# Side-chain replacements in a minibinder against a DUF4327 domain-containing protein

The target was a DUF4327 domain-containing protein from Oscillatoriales.

Target sequence: MSQQVIHQMEKLQRQVHSLVKSDLIKPTDSLWKIAFLYGAEWEYWKRELLEFGFSMQDPISELLAVEGWDED

Starting minibinder sequence: SSSESEKLSIIKKIIKILLDIFMKEFQKKVKKLEEAAAEEIAEAGGDSEEASKIIEEVEKEIDELLKIMQKEFQSSVKDLLKLLN

This is the structural model for those sequences.
Amino acid sequence: MSQQVIHQMEKLQRQVHSLVKSDLIKPTDSLWKIAFLYGAEWEYWKRELLEFGFSMQDPISELLAVEGWDED
Amino acid sequence: SSSESEKLSIIKKIIKILLDIFMKEFQKKVKKLEEAAAEEIAEAGGDSEEASKIIEEVEKEIDELLKIMQKEFQSSVKDLLKLLN
């Protein structure tokens, strides 16, 4: 489970990074903004983000700043 | 007709504008829900259990609002993407 969990959050991070590079969203936008782009999958990602201590009002840049998802 | 590349560029620009509009409207409605909840909490006169129930209710209302607006946004994007076919 740990490897799959790490992979899932890295997947979200990479996708969001790509959305920022394409200028669809900005690093200063809140995490709420990506909810519109994920639709039904958002309930899963919101739960994961909350488990890692994010607030939906946090800027996207805080998600992008995470260097590792594995907790030792 | 326009090239596929030009169509894609225009549609991406429209999606970005639509996303900004939806996000602003969502935040505005959330603010109104939170303000109404704050008034209800003030009327509860310091009853912490009642305040907790009001907070839980507003969180559910925000989630329901998001689901509605997600569906509207996704439907609009789907319609826009049909222009590429």

All structures and binding outcomes described here are computed predictions, with no affinity measurements behind them.

## Trial 1: L66I

L66I, in the binder's second helix, gave a better predicted binder than the starting design. Leu66 had rested against the target's Trp32, Ala35 and Phe36, and Ile66 met the same residues. Isoleucine is similarly hydrophobic but branches closer to the backbone, so a difference in fit may have mattered, although the contacts did not explain the gain. This variant became the best design so far.

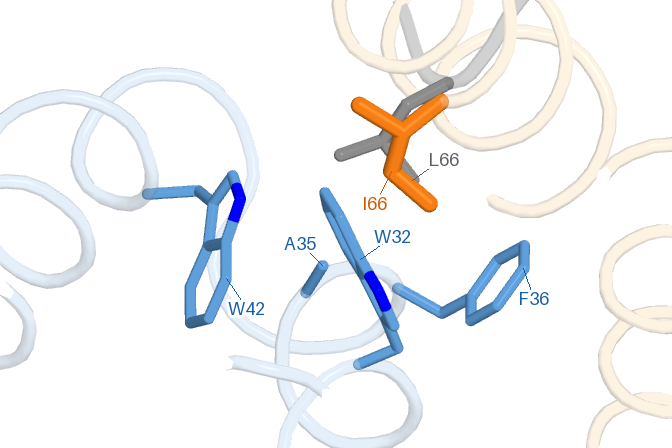
L66I beside Trp32, Ala35, Phe36 and Trp42, with the old side chain in gray, the new one in orange and the target's residues in blue. Here and below, any dashes link polar atoms that lie close in one sampled model; the description keeps to bonds found in a majority of the models.

## Trial 2: F26M

With F26M, in the first helix, the design was a far poorer predicted binder than the best design so far. Phe26 had lain against the target's aromatic Trp32 and Phe36. The methionine variant could not be placed on the target with confidence, so its contacts were unknown. A flexible chain may have been a poor substitute for a broad, rigid ring at this site. Phe26 was retained.

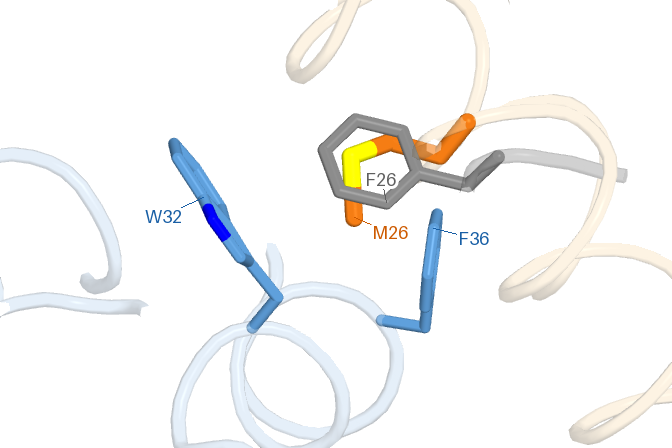
F26M with the target's Trp32 and Phe36.

## Trial 3: I62L

I62L, in the second helix, left predicted binding about the same. Both isoleucine and leucine contacted the target's Trp32, suggesting that either branched hydrocarbon could cover this part of the ring. Elsewhere, the binder's Gln27 gained a hydrogen bond to the target's Gln57, while the binder's Leu19 lost touch with the target's Lys33. The replacement was not carried forward.

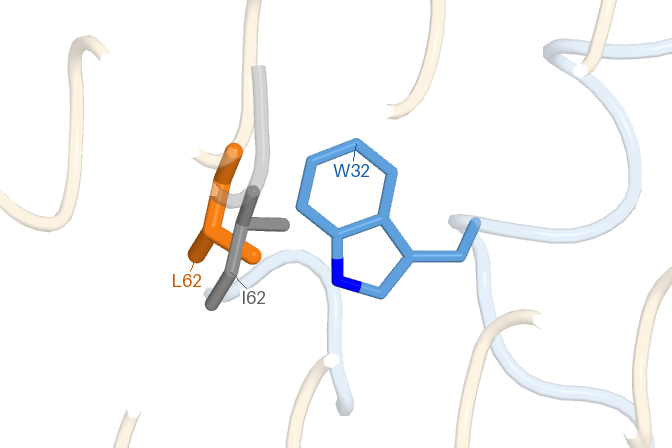
I62L next to the target's Trp32.

## Trial 4: L19I/F26I

The paired first-helix replacements L19I/F26I produced a much poorer predicted binder. Leu19 had contacted the target's Lys33, Phe36 and Leu37, and Phe26 had contacted Trp32 and Phe36. No reliable binding arrangement emerged for the variant. Isoleucine removed the ring at position 26 and is less favorable in a helix than leucine, but the effects of the two replacements could not be separated. Both were discarded.

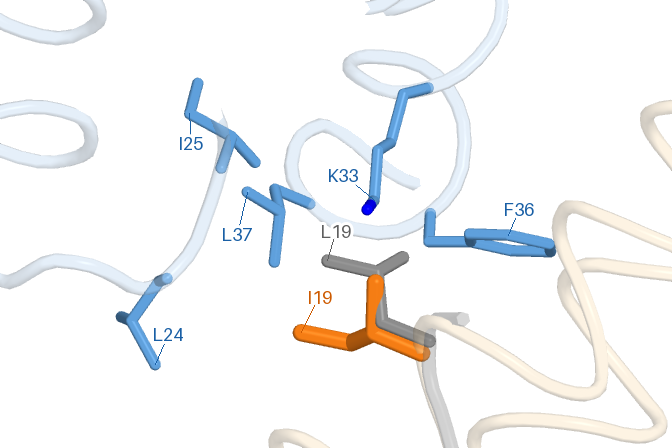
The L19I replacement with the target's Leu24, Ile25, Lys33, Phe36 and Leu37.

## Trial 5: K12H/I66A

Combining K12H in the first helix with I66A in the second yielded a better predicted binder. Lys12 had touched the target's Ser22, whereas His12 formed a hydrogen bond to the Ser22 backbone and leaned against Leu24. Histidine's compact ring offers both a hydrogen-bonding edge and a flat face, which may have suited that spot. Ala66 kept the contact that Ile66 had made with the target's Trp32, gave up Ala35 and Phe36, and reached Trp42.

Other binder residues also shifted. Met23 gained contact with the target's Phe36, and Gln27 formed hydrogen bonds to Ser30 and Gln57. Leu19 lost contact with Phe36, and Gln70 lost its hydrogen bond to the Ala35 backbone. The smaller residue at position 66 may have let the helices settle differently, but neither replacement could be credited alone. Both entered the best design so far.

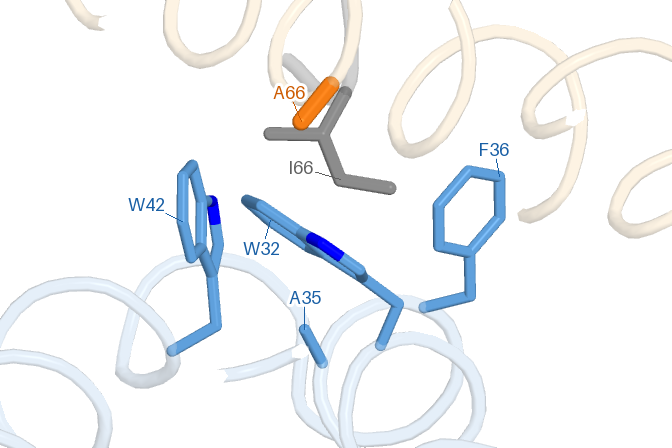
The I66A replacement among the target's Trp32, Ala35, Phe36 and Trp42.

## Trial 6: E59Q

E59Q, in the second helix, made the design a far poorer predicted binder. Neither Glu59 nor Gln59 had a persistent contact with the target, and the only change noted elsewhere was that the binder's Gln70 regained its hydrogen bond to the target's Ala35 backbone. The replacement removed a negative charge, but the contacts offered no explanation for so large a decline. Glu59 was kept.

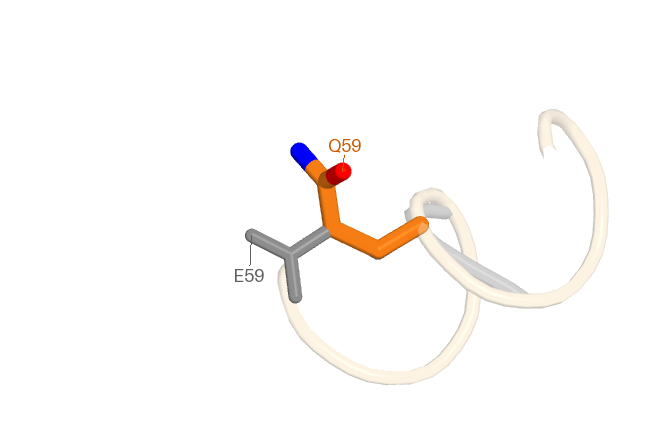
E59Q, with no target residue near enough to be drawn.

## Trial 7: Q70I

A better predicted binder resulted from Q70I, in the second helix. In the best design so far, Gln70 had touched the target's Phe36 and Gly39 without hydrogen bonding to them. Ile70 kept those contacts and added Ala35 and Trp42, while the binder's Gln74 also came against Gly39. This largely nonpolar patch probably suited a branched hydrocarbon better than an amide with no hydrogen-bonding partner on the target. Q70I was carried forward alongside His12 and Ala66.

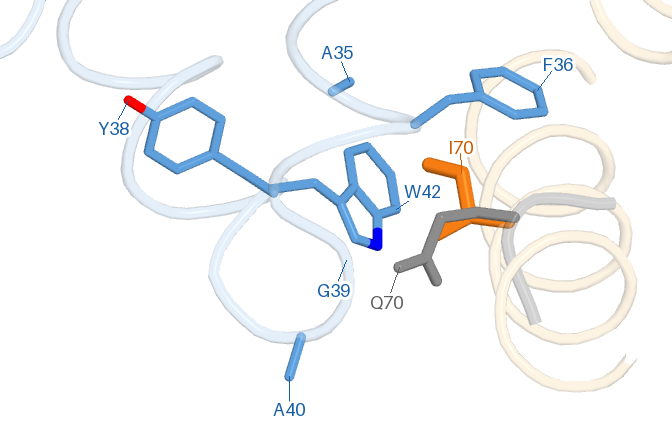
Q70I with the target's Ala35, Phe36, Tyr38, Gly39, Ala40 and Trp42.

## Trial 8: M23E

Predicted binding was essentially unchanged by M23E, in the first helix. Met23 had lain against the target's Trp32, Lys33 and Phe36. Glu23 kept the Lys33 contact, lost the aromatic ones and formed a hydrogen bond to Ser30. The new polar interaction may have offset the lost hydrophobic packing, as expected for a position bordering both kinds of surface. Met23 stayed in the design.

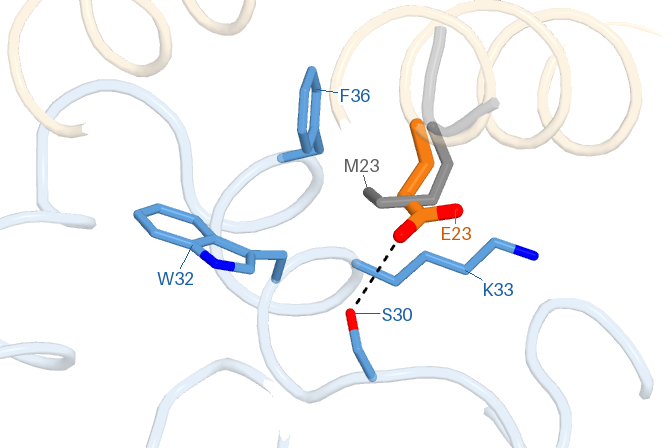
M23E near the target's Ser30, Trp32, Lys33 and Phe36.

## Trial 9: E59Q

E59Q, now made in the design containing Ile70, was neither a better nor a poorer predicted binder. Once more, neither side chain at this second-helix position engaged the target consistently. The large penalty of trial 6 therefore did not recur. It may have depended on the surrounding sequence or reflected variability in the prediction, and it did not establish a general need for glutamate here. The replacement was not adopted.

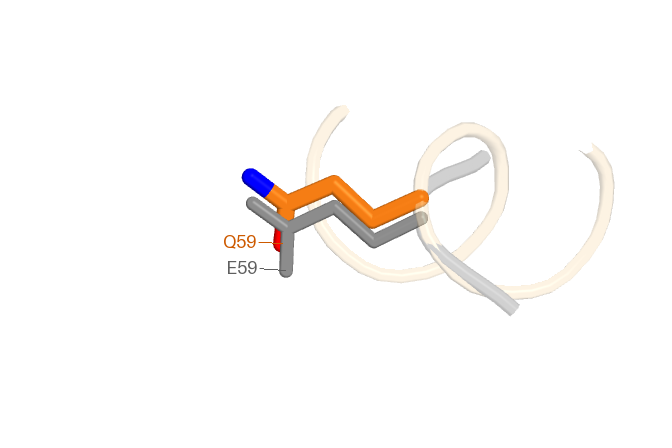
E59Q, which has no target residue close enough to show.

## Trial 10: M23E/Q27E

M23E/Q27E, both in the first helix, gave a poorer predicted binder. Glu23 again exchanged methionine's contacts with the target's Trp32 and Phe36 for a hydrogen bond to Ser30, while remaining against Lys33. Gln27 had hydrogen bonded to the target's Ser30 and Gln57, but Glu27 kept only the Ser30 bond.

Because M23E alone had been neutral, the decline pointed to Q27E, at least in combination with Glu23. Glutamate cannot donate a hydrogen bond as glutamine can, and two carboxylates one helical turn apart may have repelled each other near Ser30. Neither replacement was kept.

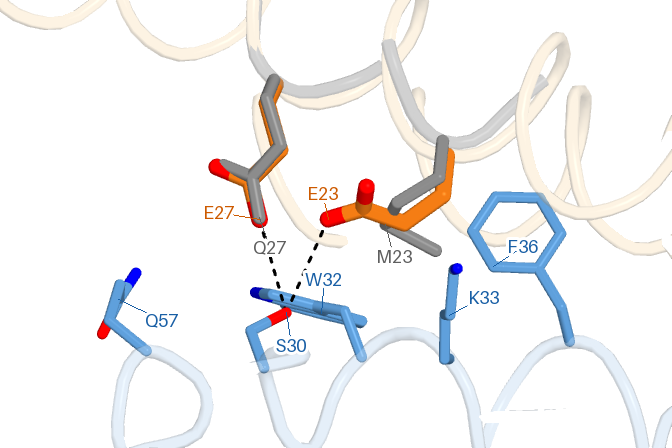
M23E/Q27E with the target's Ser30, Trp32, Lys33, Phe36 and Gln57.

## Trial 11: F73I

The second-helix replacement F73I made for a poorer predicted binder. Phe73 had packed against the target's Phe36, which Ile73 only grazed. The binder also lost the contact of Leu19 with the target's Leu37, that of Ile70 with Ala35, and the hydrogen bond from Gln74 to the Phe36 backbone. The shorter side chain apparently lacked the reach of the ring, and its neighbors may have loosened as a result. Phe73 was retained.

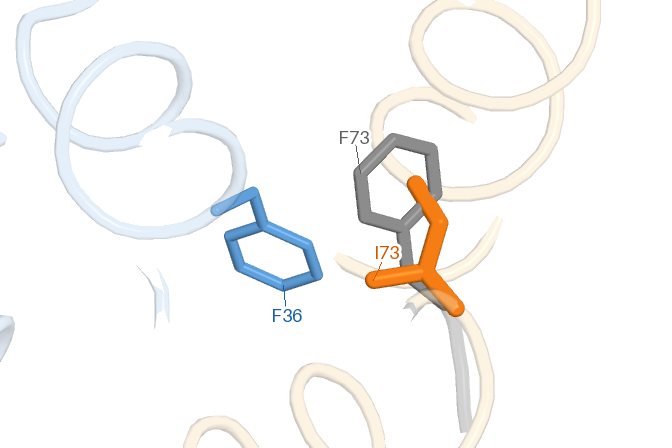
F73I beside the target's Phe36.

## Trial 12: F26Y

With F26Y, the design was a poorer predicted binder than the best design so far. Tyr26, like Phe26, contacted the target's Trp32 and Phe36 from the first helix. However, the binder's Gln27 lost its hydrogen bond to the target's Ser30, and the binder's Ile62 lost contact with Trp32. The added hydroxyl may have been hard to accommodate, implying that an aromatic ring alone was not sufficient. The replacement was rejected.

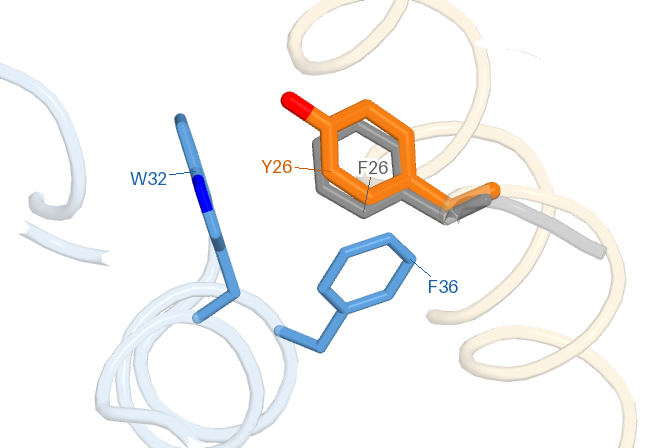
F26Y against the target's Trp32 and Phe36.

## Trial 13: F26N

F26N turned the design into a much poorer predicted binder. Of the aromatic target residues that Phe26 had contacted, Asn26 kept Phe36 and lost Trp32. The binder's adjacent Gln27 also lost its hydrogen bonds to the target's Ser30 and Gln57. A short, polar amide probably covered this hydrophobic surface poorly, and asparagine is also unfavorable within helices. Phe26 remained in place.

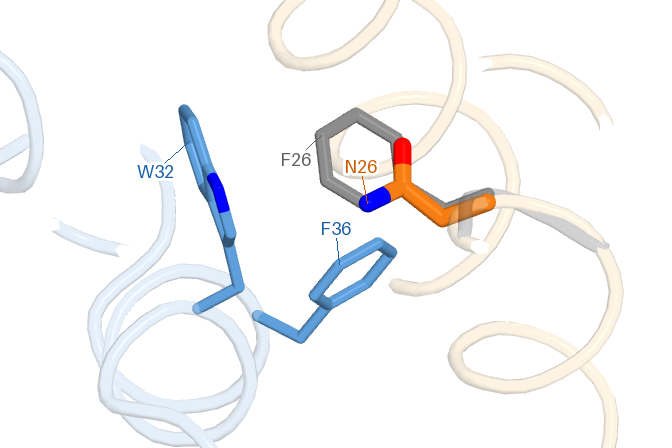
F26N near the target's Trp32 and Phe36.

## Trial 14: V30Y

V30Y, in the first helix, made little difference to predicted binding. Val30 had only brushed the target's Gln57, whereas the larger Tyr30 lay against it. Added contact with a polar loop residue at the edge of the interface seemed to be worth little. The design kept Val30.

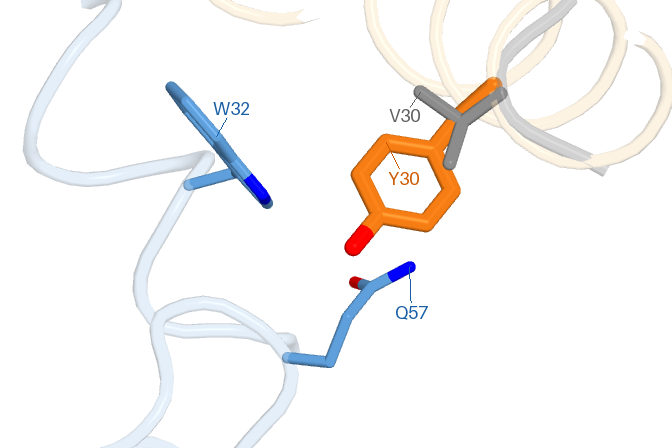
V30Y with the target's Trp32 and Gln57.

## Trial 15: F26L

The F26L variant was a poorer predicted binder. Leu26 preserved phenylalanine's contacts with the target's Trp32 and Phe36. The binder's Gln27 lost its hydrogen bonds to the target's Ser30 and Gln57, although the binder's Glu34 gained one to Gln57. Since both leucine and methionine fell short, hydrophobicity alone seemed insufficient, and the size and flat shape of phenylalanine probably mattered too. F26L was not carried forward.

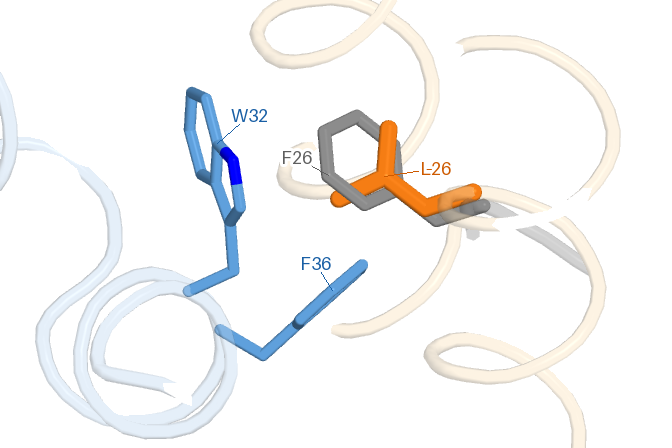
F26L alongside the target's Trp32 and Phe36.

## Trial 16: M23E/E34Q

M23E/E34Q, both in the first helix, gave a comparable predicted binder to the best design so far. As before, Glu23 hydrogen bonded to the target's Ser30 and touched Lys33, giving up the contacts of Met23 with Trp32 and Phe36. Neither Glu34 nor Gln34 made a lasting contact with the target. The result matched M23E alone, suggesting that the charge at position 34 mattered little. Neither replacement was adopted.

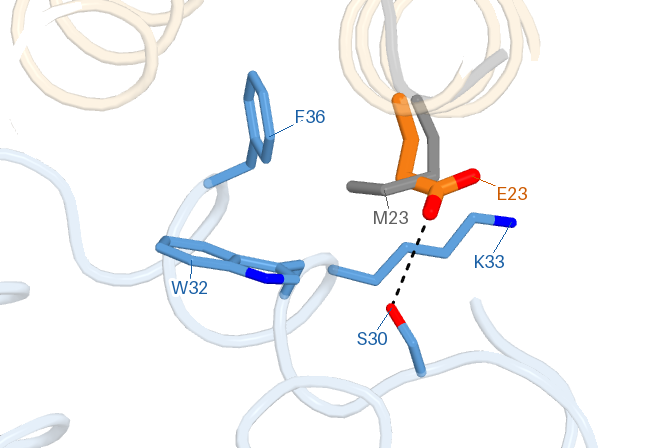
The M23E replacement with the target's Ser30, Trp32, Lys33 and Phe36.

## The final design

The best design overall came from trial 7 and differed from the start by K12H/L66A/Q70I. It was a far better predicted binder than the starting design, and its interface was modelled with confidence.

Final sequence: SSSESEKLSIIHKIIKILLDIFMKEFQKKVKKLEEAAAEEIAEAGGDSEEASKIIEEVEKEIDELAKIMIKEFQSSVKDLLKLLN

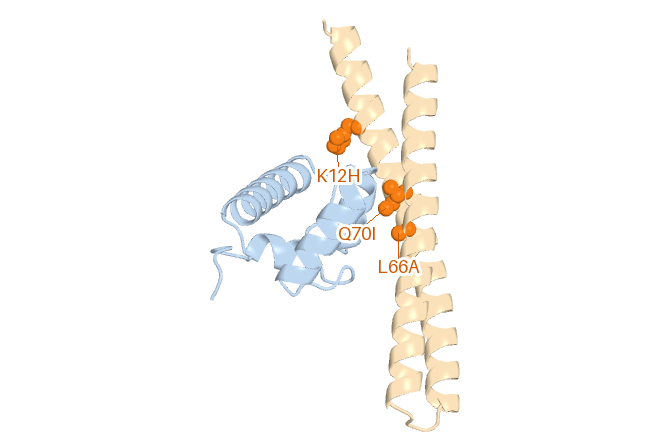
The final complex, with the target in pale blue, the binder in pale orange and the side chains that differ from the start as orange spheres.

## What the predictions favor for this target

The predictions favor a hydrophobic face, formed by both binder helices, around the target's Trp32 and Phe36. The binder's Leu19, Phe22, Met23, Phe26, Ile62, Ala66, Met69, Ile70 and Phe73 make up this face. Position 26 favors phenylalanine over every alternative tried, whether aliphatic, polar or aromatic, and position 73 favors it over isoleucine. Position 70 favors isoleucine over glutamine against the target's Ala35, Phe36, Gly39 and Trp42. Position 66 accommodates a small alanine, though its benefit was seen only together with His12. Position 62 accepts isoleucine or leucine, and position 23 methionine or glutamate.

Polar contacts border this face. In the final model, the binder's His12 hydrogen bonds to the target's Ser22 backbone, Gln27 to Ser30 and Gln57, and Gln74 to the Phe36 backbone. Salt bridges join the binder's Lys16, Asp20 and Asp63 to the target's Asp23, Lys33 and Lys46, respectively, although Lys16 also lies near the like-charged Lys26 of the target. These salt bridges were not tested by replacement.

The predictions argue against replacing Phe26 or Phe73 and against placing glutamate at positions 23 and 27 together. The replacements tried at the peripheral positions 30, 34 and 59 brought no predicted gain.